# Reviewing a nanobody against a Spo0A C-terminal domain-containing protein

The starting design was a 125-residue nanobody (VHH) whose three binding loops, CDR1, CDR2 and CDR3, all touched the target, a Spo0A C-terminal domain-containing protein from Candidatus Pullilachnospira stercoravium. Nothing here was made or assayed, so every structure and binding effect is a prediction.

Target sequence: MEHLQEILLLKRAYLGWRYLGSLLSLALENEDYLLFLERGAFPAVASQYHTKVHCIERNIRTVIDQCWRPESRSGLQSICPIPLDQKPTVSEFIDILYLYLVRQNQQKKTAEYDL

Starting nanobody: QVQLVESGGGSVQAGGSLRLSCAASGRTIRGYYMAWFRQAPGKERENVAVIMRFGDLAYYAESVKGRFTISRDNAKNTVYLQMNSLKPEDTAVYYCAASRTLRASITAPEEYAYWGQGTQVTVSS

Modelled complex:
């Protein structure tokens, strides 16, 4: 998460980034959370932060808007294996981050086995 | 388990269009990465397009970009490949593939757990 924050040029403390960190932690333990954002992952994170699901989504959209600014798009594109012609939706953005983290973990496992 | 059945293949003249369908059963495709691959005679199977498991975000091989469109309809549990401006080099068996996760690459066949039987597309000059 900290390395991603630097790549995406997220230099401020965003509530949406904290929410994303918690969502991604759940998904890395059990990817079924990605299947049930509205009924599972968002309510779980909303309960953790004593807020509402709508607030989870809204704050994540603020992070996405920041990453889609012209100065930040190259960073977002660098972690997405697909050319981005439009601003991603909330579910698309979460999956982009998740896939990146999964690929990073796989690369670390491969390096460890090469010892 | 997910079962995939392709349809819509056939013969068409160059410049024509075809729409392939991949009907899924056993599980909803909601939450699966879906892809089309193709294999021409004497060649290795290659990726044509990938659609991310959420939304409409898609990848296309350079050879088909601008001509082919992958889409999904979660209500019908079906993935489509709209193929326009077909060329003879598009002649191949087309395969639908699915996976819940992609570890190393979105275009590598070994990343995909489920495969259809394939449908033949033949483009004559």

Numbering runs sequentially along each chain, without an antibody scheme, and all mutations are in the binder.

In CDR2, the binder's M52, L57 and Y59 gathered around I82 in a target loop, while F54 lay against the target's helical L34, L35, S91 and D95. Target D95 also formed a hydrogen bond with the binder's Y33 and a salt bridge with its R53. Binder R30 hydrogen-bonded to the backbone of target L35. From CDR3, R100 paired with the target's E31 and D32, R103 rested on its Q106, and I106 covered its P81 and I82.

## 1. R30Y+L57K

With R30Y+L57K, computed binding went far down from the starting design. The candidate had no reliable pose. In CDR2, L57 had nestled against the target's I82, L84 and I96, where a charged lysine may be a poor fit. The tyrosine in CDR1 may also have disturbed the hydrogen bond to target L35.

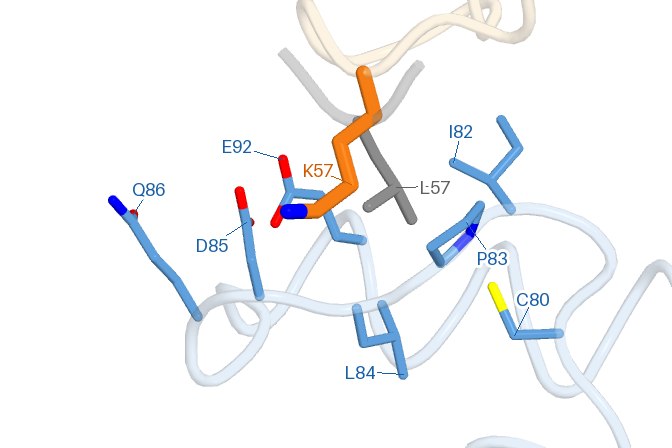
L57K near target I82, L84 and E92, with the old side chain gray, the new one orange and target residues blue. Here and below, any dashes link polar atoms that lie close in one sampled model; the discussion ignores those that don't recur across predictions.

## 2. R30D+R100M+R103Y

R30D+R100M+R103Y was expected to reduce affinity relative to the start. Its placement was uncertain, but the binder lost arginines that had touched the target's L35, E31, D32 and Q106. Methionine cannot form the salt bridges of R100, and less positive charge plausibly suited this acidic area poorly.

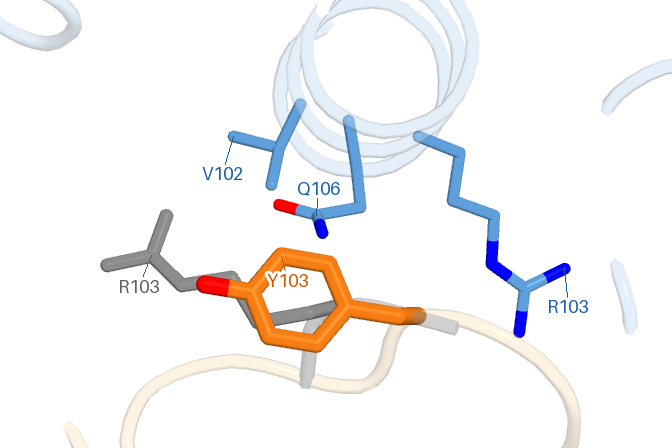
The binder's R103Y beside target V102, R103 and Q106.

## 3. T101V+A104I

Computed binding went up with T101V+A104I, making this candidate the best design so far. Both CDR3 side chains became more hydrophobic. V101 kept a light touch on target E31 and added V102, while I104 brushed target Q106 as well as target R103. Elsewhere, binder R53 stopped packing on target D95, and the backbone of L57 lost its hydrogen bond to target E92. Extra nonpolar surface may have helped, but such faint contacts hardly explain the gain.

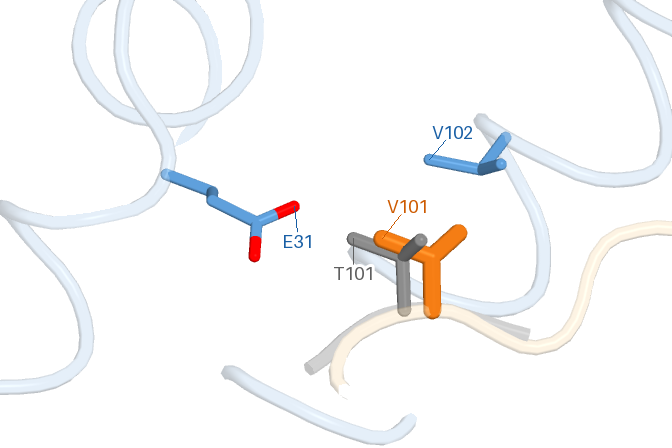
T101V next to target E31 and V102.

## 4. F54Y+L57I

Added to the best design so far, F54Y+L57I was expected to reduce affinity. Y54 hydrogen-bonded to the backbone of target L34 and reached L37, but no longer packed on L34 or L35. I57, which branches closer to the backbone than leucine, lost target I96. Binder R30 gained a salt bridge to target E38, while R53 lost one to E31 and packed on D95 again. The new polar contacts apparently did not repay the lost hydrophobic fit.

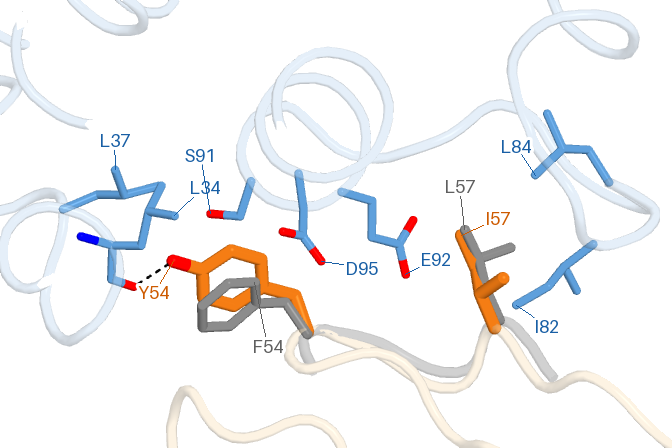
F54Y+L57I among target L34, L37, I82, L84, E92 and D95.

## 5. F54L+Y59P

F54L+Y59P sent computed binding sharply down, and no dependable pose emerged. Both mutations removed aromatic rings from CDR2: F54 had spanned the target's L34, L35, S91 and D95, and Y59 had leaned on its I82. Leucine offers less surface, and proline may have distorted the strand leaving the loop.

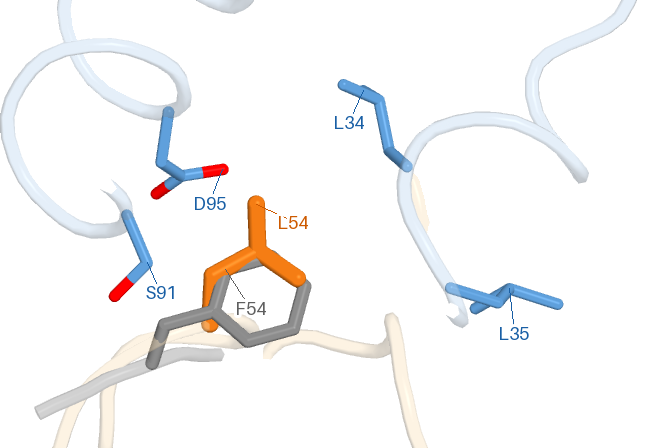
F54L with target L34, L35, S91 and D95.

## 6. G31V+M52W+V101S

A large reduction in affinity was expected from G31V+M52W+V101S. The pose was too uncertain to read. M52 had fitted against the target's I82 and L99, where a rigid tryptophan might be too bulky. Valine could also have constrained CDR1 where G31 grazed target L35, and serine removed nonpolar surface near target V102.

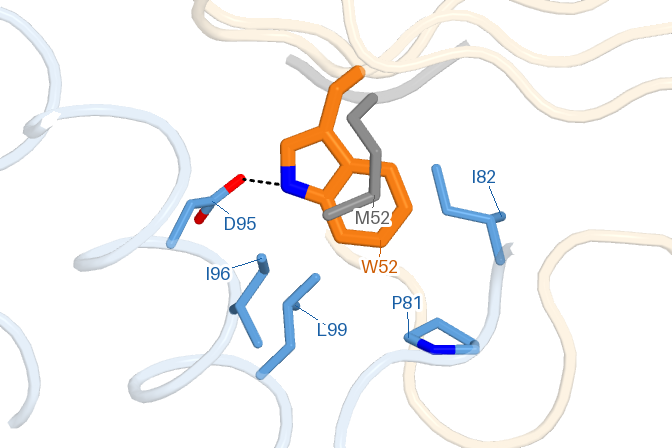
M52W near target P81, I82, D95, I96 and L99.

## 7. D56T+E111D

D56T+E111D was expected to enhance affinity, and both mutations joined T101V+A104I in the best design so far. In CDR2, T56 kept the backbone hydrogen bond to target E92 while shedding a negative charge, which plausibly eased repulsion from that glutamate. Position 111 in CDR3 had no lasting target contact before or after. The binder's R103 also gained packing on target V102. Neither mutation was tried alone, so the credit stayed with the pair.

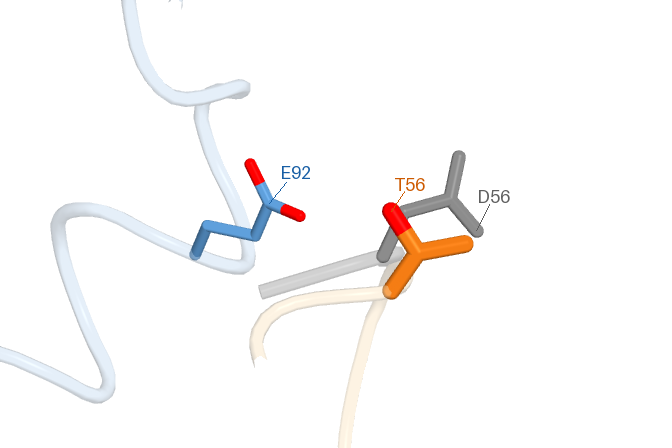
D56T beside target E92.

## 8. M52Y+R53Y

Computed binding went steeply down for M52Y+R53Y, which could not be placed with confidence. In the best design so far, R53 formed salt bridges with the target's E31 and D95, something tyrosine cannot do. A ring at position 52 may also have crowded the space by target I82 and L99 that flexible methionine had filled.

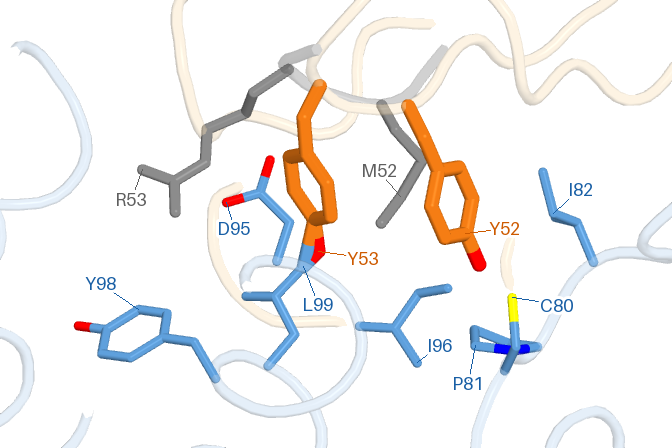
M52Y+R53Y near target P81, I82, D95, Y98 and L99.

## 9. F54L+G55A

F54L+G55A was expected to reduce affinity greatly. L54 still packed on the target's L34 and D95 and made a backbone hydrogen bond to D95, but lost L35 and S91. A55 pressed on target E92, which glycine had only skimmed. The R53 salt bridge to target D95 and the T56 hydrogen bond to target E92 both disappeared, suggesting that CDR2 had shifted. New packing by binder R30 on target L35 and F36, and by M52 on target D95, did not compensate.

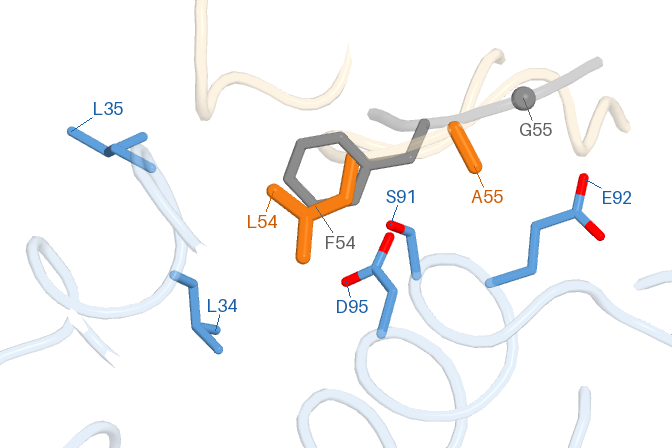
F54L+G55A against target L34, L35, S91, E92 and D95.

## 10. A58T+I106V

With A58T+I106V, computed binding went down. The shorter V106 in CDR3 held on to target P81 but lost I82, and binder M52 lost target L99. T58 in CDR2 only brushed target I82, as alanine had, with P83 added. Thinner hydrophobic packing was a possible cause, though a cost from the threonine could not be excluded.

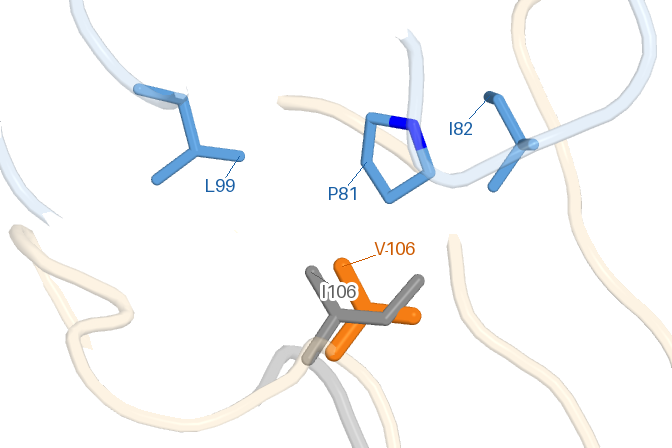
I106V near target P81, I82 and L99.

## 11. S99T+R103P+A108P

Computed binding went up with S99T+R103P+A108P, and these CDR3 mutations were carried into the best design so far. Positions 99 and 108 made no persistent target contact in either form. Binder P103 gave up the arginine's packing on target V102 and Q106 and merely grazed target P81 and R103.

Elsewhere, binder R30 settled on the target's L35 and F36, and Y33 on its L99. Binder M52 lost target L99, L57 lost I96, and R100 lost its salt bridge to D32. Prolines restrict backbone motion, so a better-set CDR3 was one possible explanation, but these mixed contact changes did not establish it.

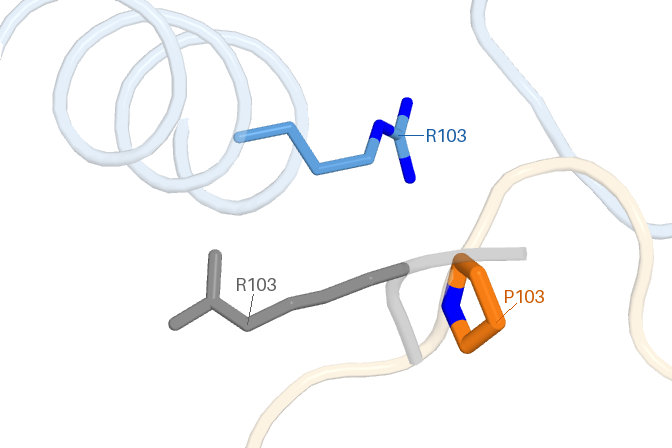
The binder's R103P near target R103, with the old binder laid onto the new pose.

## 12. R30S+F54Y

Against the updated best design so far, R30S+F54Y was expected to reduce affinity sharply. No trustworthy pose was found. Serine is probably too short to cover the target's L35 and F36 as R30 had, and the added hydroxyl at position 54 may again have unsettled the ring beside target L34 and L35.

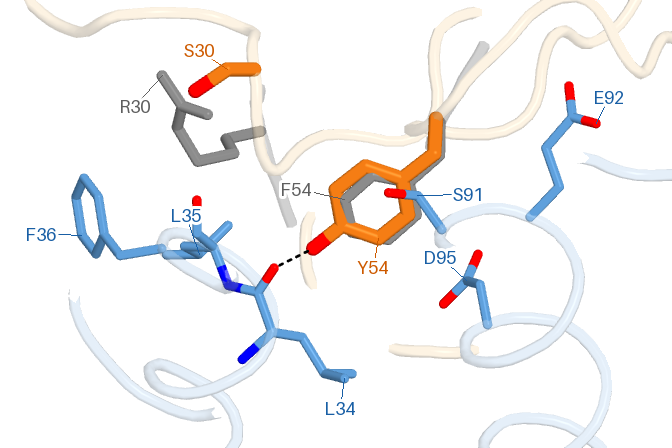
R30S+F54Y near target L34, L35, F36, E92 and D95.

## 13. R30I+P103A+I104V

R30I+P103A+I104V drove computed binding far down. I30 preserved the packing on target L35 and F36, and A103 kept proline's faint contacts. The clearest difference was at position 104: in the best design so far, isoleucine lay on target I79 and P81, whereas valine packed on target R103 instead. Losing that hydrophobic seat may have mattered, as might the loss of charge at position 30 or rigidity at 103.

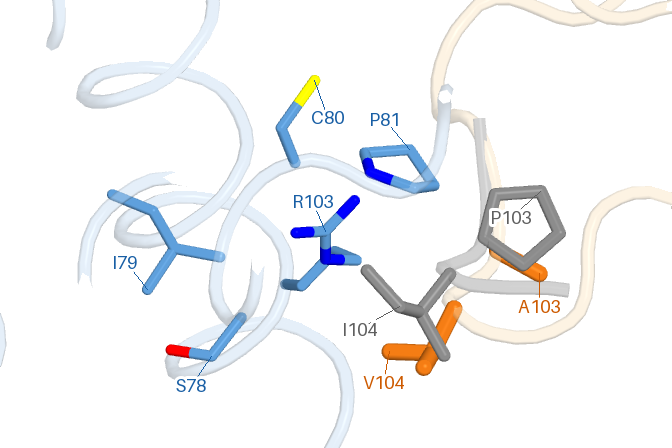
P103A+I104V beside target I79, P81 and R103.

## 14. Y33H+F54Y+I104A

For Y33H+F54Y+I104A, the expected reduction in affinity was large. H33 in CDR1 lost tyrosine's hydrogen bond to target D95 and its packing on L99. Y54 again bonded to the backbone of target L34 but left L35 and E92. A104 lost target I79 and scarcely reached P81. Binder R30 and L102 also lost target L35 and L99, respectively. Although R53 regained packing on target D95, the interface appeared to have loosened across all three loops.

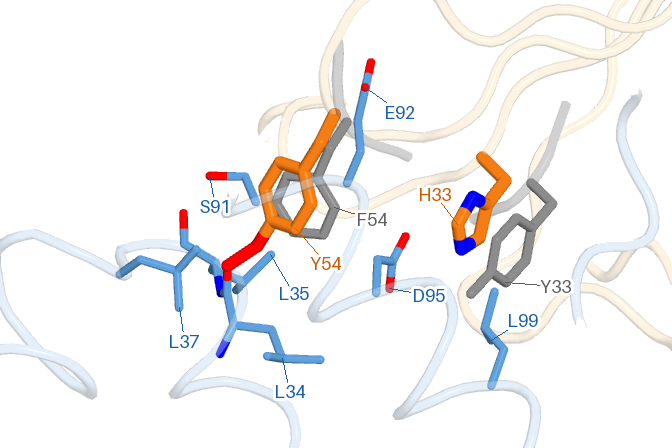
Y33H+F54Y among target L34, L35, S91, E92, D95 and L99.

## 15. P103R+I106V

P103R+I106V left computed binding about the same, and the best design so far was retained. The restored arginine touched target P81 and R103 as lightly as proline had. V106 lost its hold on target P81, while binder Y59 and L102 lost target I82 and L99. These losses did not explain the level result. Unless the mutations offset each other, neither P103 nor I106 was essential here.

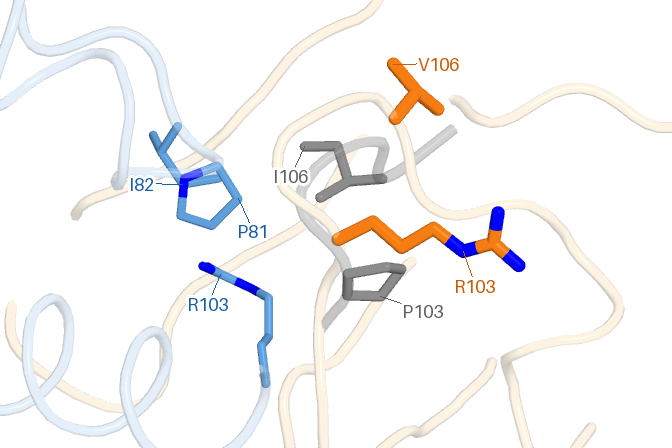
P103R+I106V near target P81, I82 and R103.

## 16. A58D+L102I

Computed binding went far down with A58D+L102I, and the pose was unreliable. In CDR3, L102 had packed on the target's P81 and L99 while its backbone hydrogen-bonded to target R103. Isoleucine's different branching may have upset that fit, and aspartate at position 58 may have placed a charge too close to the target's hydrophobic I82.

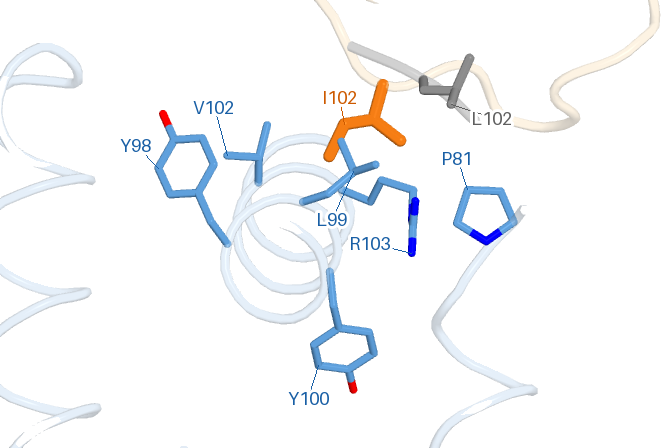
L102I near target P81, L99, V102 and R103, with the variant laid onto the earlier design's pose.

## The best design and what the target favors

Candidate 11 was the best overall, carrying D56T+S99T+T101V+R103P+A104I+A108P+E111D. Its computed binding was far above that of the start, and its interface was predicted with confidence.

Final nanobody: QVQLVESGGGSVQAGGSLRLSCAASGRTIRGYYMAWFRQAPGKERENVAVIMRFGTLAYYAESVKGRFTISRDNAKNTVYLQMNSLKPEDTAVYYCAATRVLPISITPPEDYAYWGQGTQVTVSS

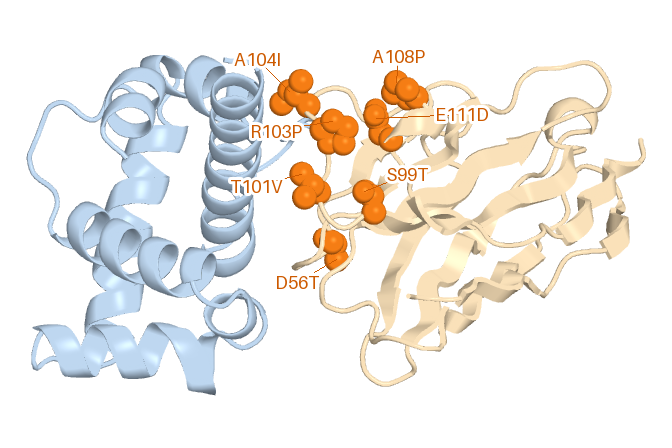
The whole final complex, with the target pale blue, the binder pale orange and the side chains that differ from the start shown as orange spheres.

The predictions favored hydrophobic cover for the target's I79–L84 stretch, supplied by the binder's M52, L57 and Y59 around I82, and by L102 and I104 around P81. Binder V101 added packing on target V102 and Q106. At position 54, they favored phenylalanine against the target's L34, L35, S91, E92 and D95, with the long R30 side chain covering L35 and F36 nearby.

The target's acidic residues were best met by binder R53 at E31 and D95, R100 at E31, Y33 at D95, and a neutral T56 whose backbone bonded to E92. Binder positions 103 and 106 looked more tolerant.

Because mutations always came in groups, the cautions remain inferences. The predictions disfavored candidates with tyrosine or leucine at binder position 54, aromatic bulk at 52, charge at 57 or 58, a smaller side chain at 104, or replacements for Y33, L102 or the arginines at 30, 53 and 100.